User: Which surface of this target, a DUF3168 domain-containing protein from Streptomycetaceae, does the 76-residue minibinder cover?

Target: MAWMSTVPAALAALVDTFNTAPGLADVTVFDGPVATNAAPMAALTVGYGLDDDPTGVSGSTDRPGLSASPSEEAYTVTCVASVLDGGGSVPAARGRVFAIYAEVGAALAADPRLGGAVMQAQPGSVSLTQEQGNAGALVSLSFGIDVVAFTRR

Starting binder: RRERYKADMWLLYEVRRLAEEEGFDDAEPGSDNIEIEPEPDDPDDPNKFNFYVHFKKSNRYFLFTVKGSEVSYEEL

A model of the two together, with the target as the first chain:
């Protein structure tokens, strides 16, 4: 199955892409799990899931060859965008979350090869949750980034 | 692994809100002025998460409790 995967480079490239995207300047990007040394109002995790299965990356490797030829990998990187609105407005938090998602899409469209780390990266399926609590309204959008890449020797 | 994403988000937002309400400078982005340590899980209450929060610059200590979507705190 796996060998030296393209996943580590793809994750690093995604985080770098989102950290340098002008439309995400006010969003805290986490490489994997949420780090507790920050206090974000808007967050984007790369490679970390929302549900009770914290799967951050799932996918498959095409058949590994016996030759020097690259192997194809196809996988989905799980991301979560979340916003808390302290005034308790679900619509405001939802609007901001989808604005973040749109900026993710724009960043990927501008560089779908992630600087050459992958062959293609594009947004995939989405799942939205919306909650009201005593600290405000928390809206979270779980989405995939579908990646196709080729291993290198 | 326990489900911590929403608990962490509720915690972090409330920590920031407390700092702003109290005037603590500790919550500046990119600073290393807040130390958060989770308490060990309580297997008898899987929806409850406790966090020891230290505002290092203000030298203030809080216990934060997240249970579902409810966040509370008390100063130590």

Reply: The site spans several strands and adjoining loops, including target residues 34–43, 50–52, 80–86 and 129–140. Structures and outcomes alike are computed, with each effect judged by a prediction model's interface score and nothing measured in a lab. Each mutant is compared with the template, the best design so far.

User: What do Tyr5Phe and Glu14Arg do in the binder's first helix?

Reply: The starting design has no reliable placement on the target, so neither original residue has known partners. The mutant is level by the score and its placement is just as uncertain. The template stays.

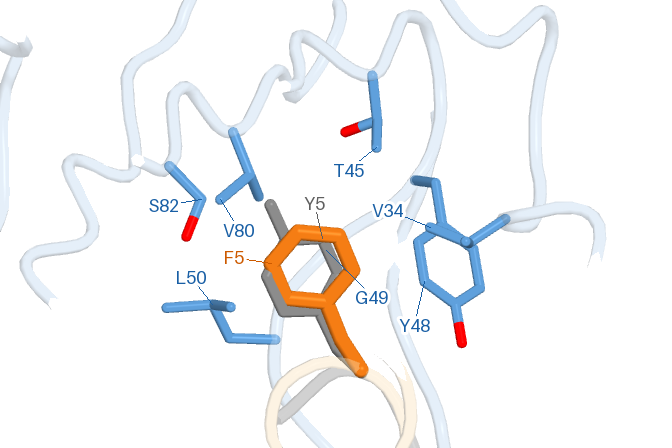
Tyr5Phe near target Val34, Thr45 and Leu50, with the old side chain gray, the new one orange and target residues blue. Here and below, any dashes link polar atoms that lie close in one sampled model; some don't hold up in repeat predictions, and the text doesn't count them.

User: And Glu14Leu with Arg16Phe?

Reply: These helix residues also lack assignable partners. Predicted binding is about unchanged. Leu14 rests against target Ala135 and Phe16 against target Asn37, Ala38 and Ala39, but these contacts bring no clear advantage, and neither edit is kept.

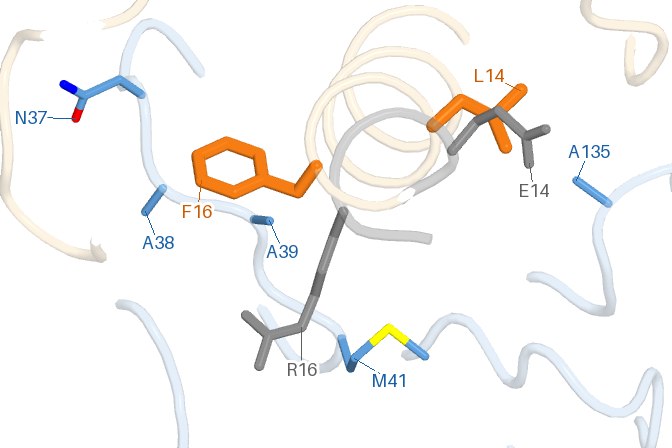
Arg16Phe and Glu14Leu with target Asn37, Ala38, Ala39 and Ala135.

User: What about Tyr5Asn?

Reply: Tyr5 still has no dependable contacts. The edit is predicted to diminish binding and is dropped. The mutant's placement is uncertain too, so contacts cannot explain why.

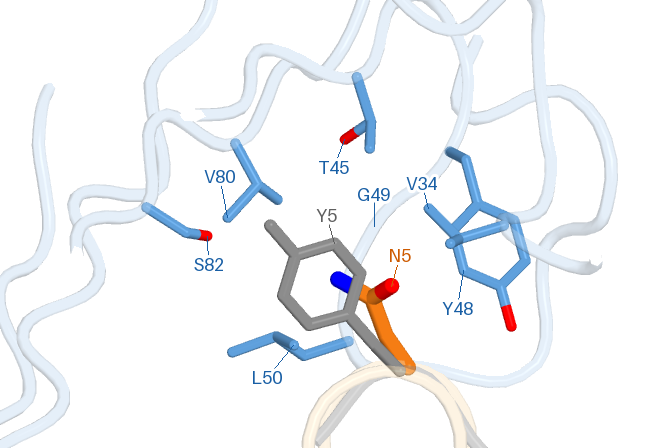
Tyr5Asn near target Val34, Thr45 and Leu50.

User: How does Tyr13Gln fare?

Reply: Tyr13 is another first-helix residue without known partners. This mutant is superior by the score and becomes the template. Gln13 lies against target Met41, Leu84 and Ala135, where a slimmer side chain may let the helix settle more easily than a ring does.

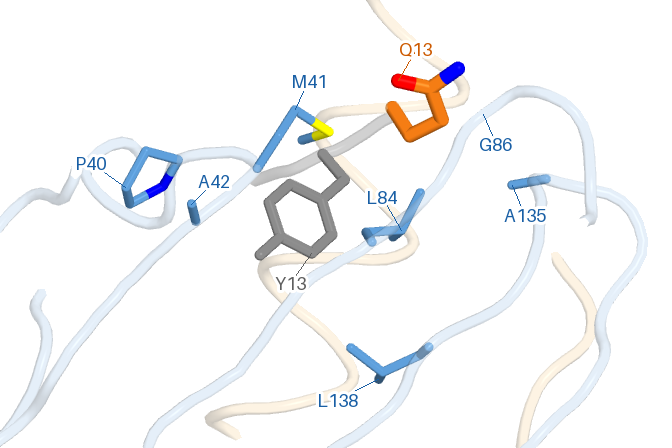
Tyr13Gln with target Met41, Leu84 and Ala135.

User: What happens with Glu3Ser and Glu14Met?

Reply: Glu3, in the binder's opening loop, sits near the like-charged target Asp51, while Glu14 grazes target Asn134 and Ala135. The pair is predicted to stabilize the complex and is kept. Ser3 touches Asp51 and Met14 leans on Ala135. Relief of charge repulsion and better nonpolar contact are both plausible, but their shares cannot be separated.

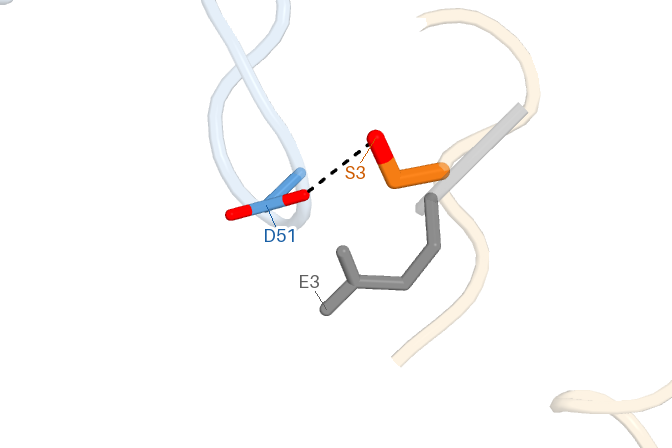
Glu3Ser beside target Asp51.

User: Does Ile34Val matter?

Reply: Ile34, in the binder's first strand, has no lasting target contact. The score is essentially unmoved, so the template stands. Val34 makes no lasting contact either.

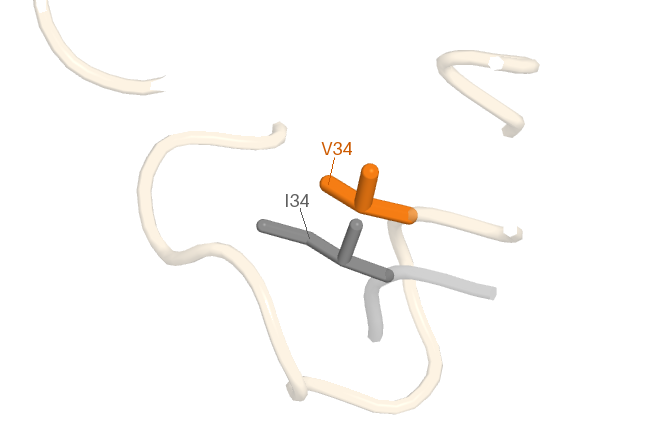
Ile34Val, with no target residue near enough to draw.

User: What about Arg2Tyr?

Reply: Arg2, in the opening loop, only brushes target Asp51 and Asp52. The edit is predicted to boost binding and joins the template. Tyr2 lies against target Glu131 and hydrogen-bonds to it, probably a firmer hold than the flexible arginine had. Binder Arg1 also gains a backbone hydrogen bond with target Asp52, while binder Arg17 loses its bond to the backbone of target Gly86.

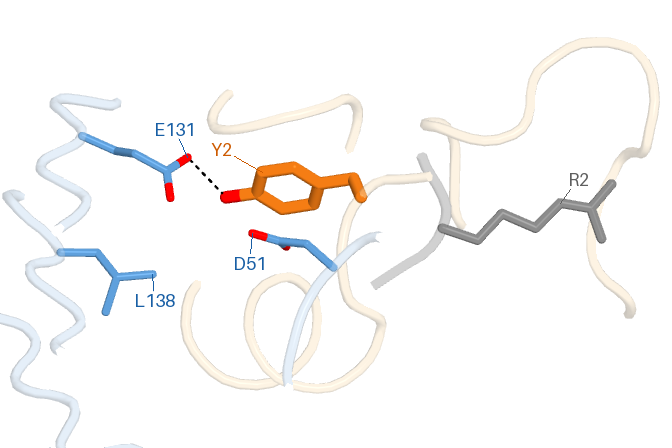
Arg2Tyr with target Asp51, Glu131 and Leu138.

User: And Leu12Ala with Ser69Ala?

Reply: Leu12, in the first helix, touches target Ala39, and Ser69, in a loop, hydrogen-bonds to the backbone of target Gln132. The mutant is superior by the score, and both edits carry forward. Ala12 still touches Ala39, while Ala69 merely skims target residues 131–134. Binder Gln13 and Arg16 gain contact with target Met41, so smaller side chains may let the helix reseat, though neither edit is isolated.

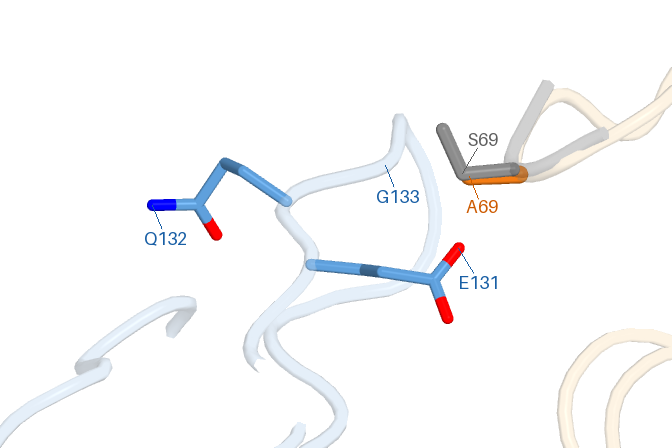
Ser69Ala with target Glu131, Gln132 and Gly133.

User: What do Trp10Tyr and Glu70Asp do?

Reply: Trp10 reaches from the first helix across target Leu84, Gly133 and residues 135–138. Glu70, in the fourth strand, touches target Asn134. Together the edits are predicted to destabilize the complex, and the template stays. Tyr10 hydrogen-bonds to target Glu131 but gives up Gly133, Gly136 and Ala137, and the shorter Asp70 hardly reaches Asn134. Either loss could be responsible.

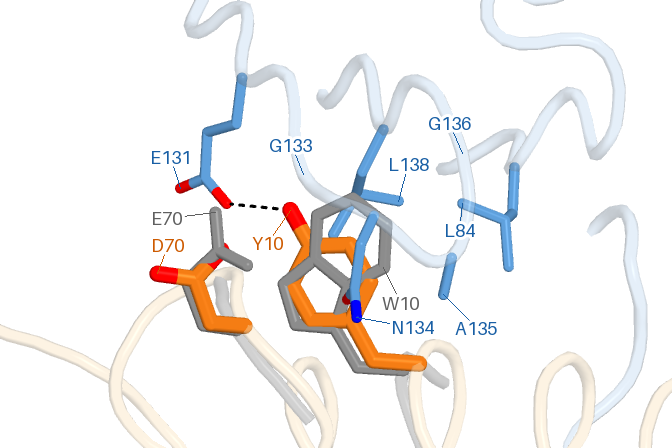
Trp10Tyr and Glu70Asp with target Leu84, Glu131, Asn134 and Leu138.

User: Suppose Asp8Gln accompanies Trp10Tyr and Glu70Asp?

Reply: Asp8, in the first helix, grazes target Thr36 and Ala39, and the other two start as before. This mutant is inferior by the score and is set aside. Gln8 touches Thr36 and hydrogen-bonds to the backbone of target Ala35 and Ala38. That apparently cannot offset the reduced coverage by Tyr10 and Asp70, and binder Tyr2 also loses its bond to target Glu131.

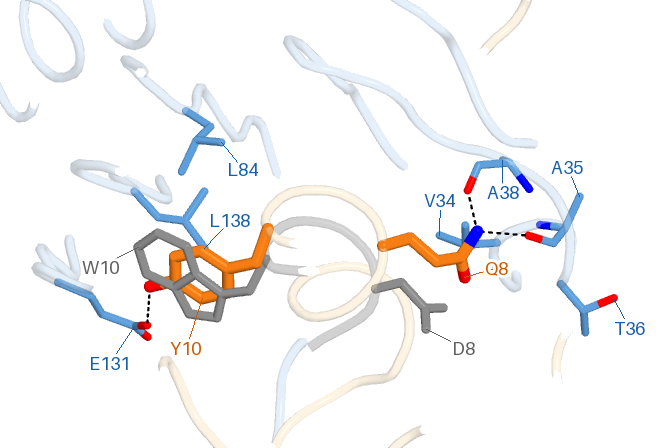
Trp10Tyr and Asp8Gln with target Ala35, Thr36, Ala38, Leu84 and Glu131.

User: How about Tyr5Leu, Asp8Gln and Gln13Asn?

Reply: Tyr5 now touches target Val34, Thr45 and Leu50 and hydrogen-bonds to target Ser82. Asp8 grazes target Thr36 and Ala39, and Gln13 meets target Met41, Leu84 and Ala135. The combination is predicted to boost binding and becomes the template. Leu5 retains only Val34, but Gln8 bonds to the backbone of target Ala35 and Ala38, and Asn13 to that of Ala135. Binder Met9 also gains target Pro40 and Val83. Amides suit exposed backbone because they both donate and accept hydrogen bonds, though no single edit can take the credit.

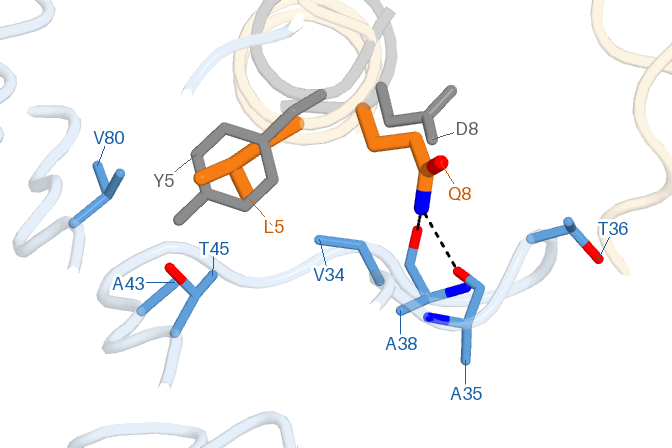
Tyr5Leu and Asp8Gln with target Val34, Ala35, Thr36 and Ala38.

User: What follows from Lys6Leu, Ala12Glu and Pro38Ala?

Reply: Lys6, in the first helix, lies along target Leu50 and Leu138, hydrogen-bonds to target Thr129 and forms a salt bridge with target Glu131. Ala12 touches target Ala39, and Pro38, in the first strand, touches target Thr36. The mutant is far inferior by the score and is discarded. Leu6 keeps only Leu138, Glu12 still meets Ala39, and binder Ala38 lacks steady contact. Binder Gln8 also loses its bonds to target Ala35 and Ala38. Removing lysine's charged tip is a likely contributor, although the edits are confounded.

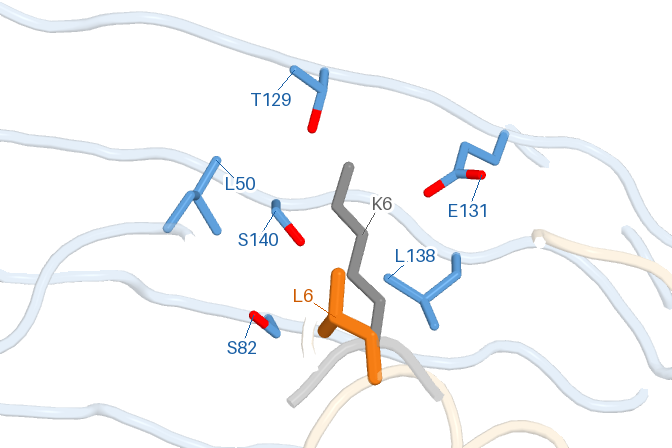
Lys6Leu with target Leu50, Thr129, Glu131 and Leu138.

User: And Lys6Gln, Trp10Asn and Phe51Glu?

Reply: Lys6 has those same partners, Trp10 covers target Leu84 and most of residues 131–138, and Phe51, in the second strand, brushes target Thr36. These edits are predicted to destabilize the complex severely and are not kept. Gln6 hydrogen-bonds to target Ser82 and Ser140 but cannot form a salt bridge. Asn10 touches only target Ala135, and Glu51 has no steady partner. Losing the broad ring and the positive charge probably both matter, and the glutamate might disturb the binder's fold.

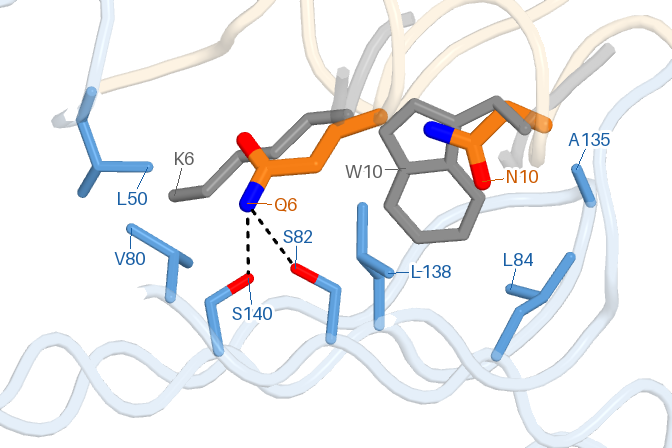
Trp10Asn and Lys6Gln with target Ser82, Leu84, Ala135 and Ser140.

User: What about Asp32Pro with Ile34Val?

Reply: Neither Asp32, in a binder loop, nor Ile34 has steady contact with the target. Predicted binding holds about even, and the template is unchanged. The replacements also lack steady contacts, which may explain the tolerance.

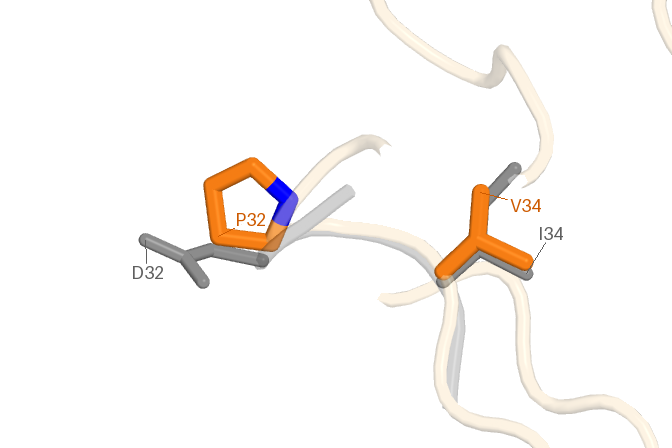
Asp32Pro and Ile34Val, with no target residue near enough to draw.

User: How do Leu5Glu, Gln8Tyr and Arg17Ala fare?

Reply: Leu5 touches target Val34, and Gln8 bonds to the backbone of target Ala35 and Ala38. Arg17, further along the helix, bonds to the backbone of target Gly86 and Asn134. The mutant is predicted to diminish binding greatly, so the template stays. Glu5 gains a bond to the Val34 backbone, but Tyr8 only rests against target Asn37 and Ala17 has no steady partner. Losing backbone anchors at two separate points along the helix plausibly loosens it, though no edit is isolated.

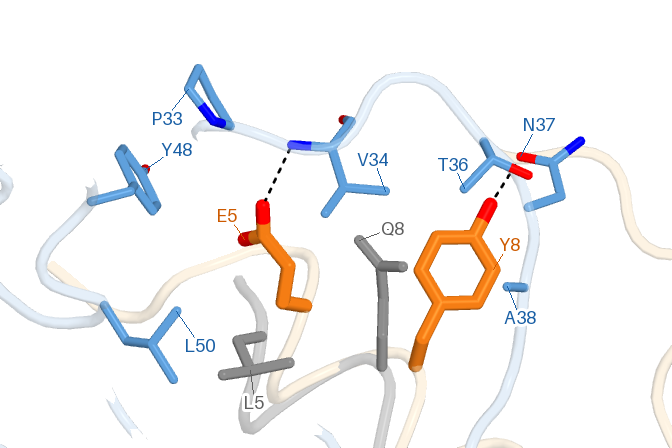
Gln8Tyr and Leu5Glu with target Val34, Thr36, Asn37 and Leu50.

User: What do Leu11Val and Ser31Thr do?

Reply: Leu11, in the first helix, and Ser31, in a loop, have no lasting target contacts. The pair is inferior by the score and is dropped. The new residues have none either, so direct contacts offer no explanation. Valine is less suited to helices than leucine and may shift this one, since binder Lys6 loses its bond to target Thr129 and binder Asn13 leaves target Met41.

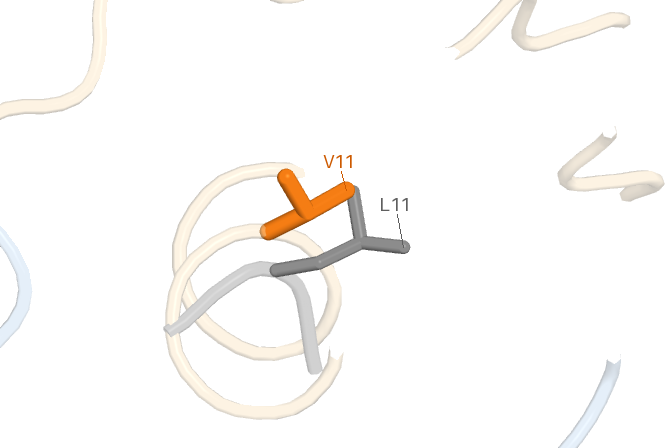
Leu11Val, with no target residue near enough to draw.

User: And Trp10Tyr alone?

Reply: Trp10 spans target Leu84, residues 131–133 and residues 135–138. The edit is predicted to diminish binding and is not kept. Tyr10 retains Leu84, Ala135 and Leu138 and hydrogen-bonds to Glu131, but leaves Gln132, Gly133, Gly136 and Ala137. Glycine and alanine leave the backbone exposed, and tryptophan's broad face seems worth more there than an added hydrogen bond. This edit likely contributes to the earlier Tyr10 results too.

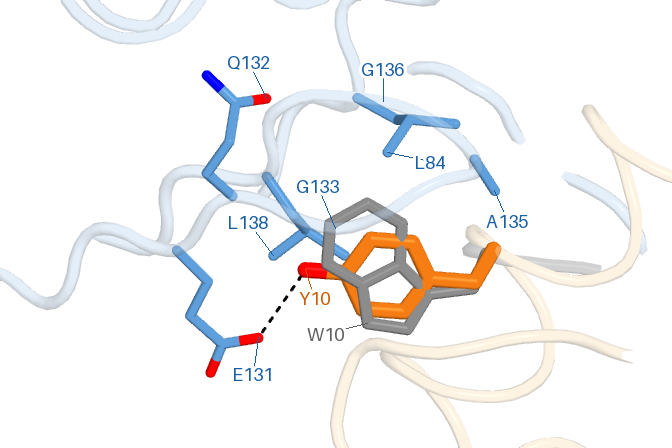
Trp10Tyr with target Leu84, Glu131, Gly133, Gly136 and Leu138.

User: Which design comes out best overall?

Reply: The current template, which is far superior to the start by the score and has a confidently predicted interface. It carries Arg2Tyr, Glu3Ser, Tyr5Leu, Asp8Gln, Leu12Ala, Tyr13Asn, Glu14Met and Ser69Ala.

Final binder: RYSRLKAQMWLANMVRRLAEEEGFDDAEPGSDNIEIEPEPDDPDDPNKFNFYVHFKKSNRYFLFTVKGAEVSYEEL

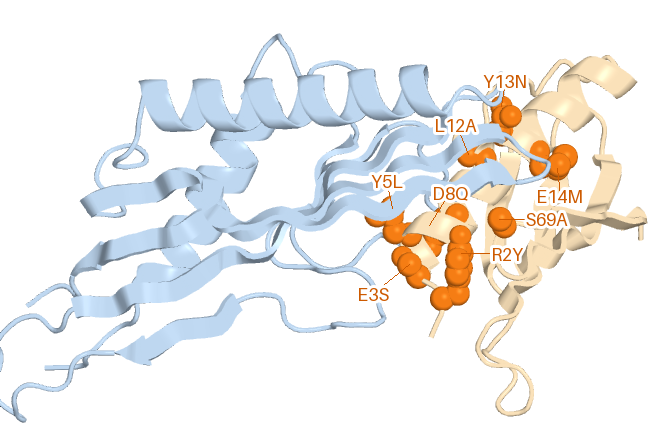
The final complex, with the target pale blue, the binder pale orange and side chains that differ from the start as orange spheres.

User: So what does this target want from a binder?

Reply: The predictions favor a helix with large hydrophobic side chains at its center. Binder Trp10 covers target Leu84 and the glycine-containing turn, while Met9, never varied, lies against target residues 40–42, 82–84 and Leu138.

Around that core, they favor polar anchors: a positive Lys6 and a hydrogen-bonding Tyr2 facing target Glu131, amides at binder positions 8 and 13 facing target backbone, and a long Arg17 reaching target Gly86 and Asn134. Nonpolar Leu5 and Met14 and small Ser3 and Ala12 complete the face. Only positions 2, 10 and 13 have single-edit support for these preferences, and at 13 it covers just glutamine over tyrosine.

The predictions argue against shrinking Trp10 and, less directly, against an acid near target Asp51, removing the charge of Lys6, or stripping the anchors at positions 8 and 17. Even conservative edits that make no target contact can lower predicted binding.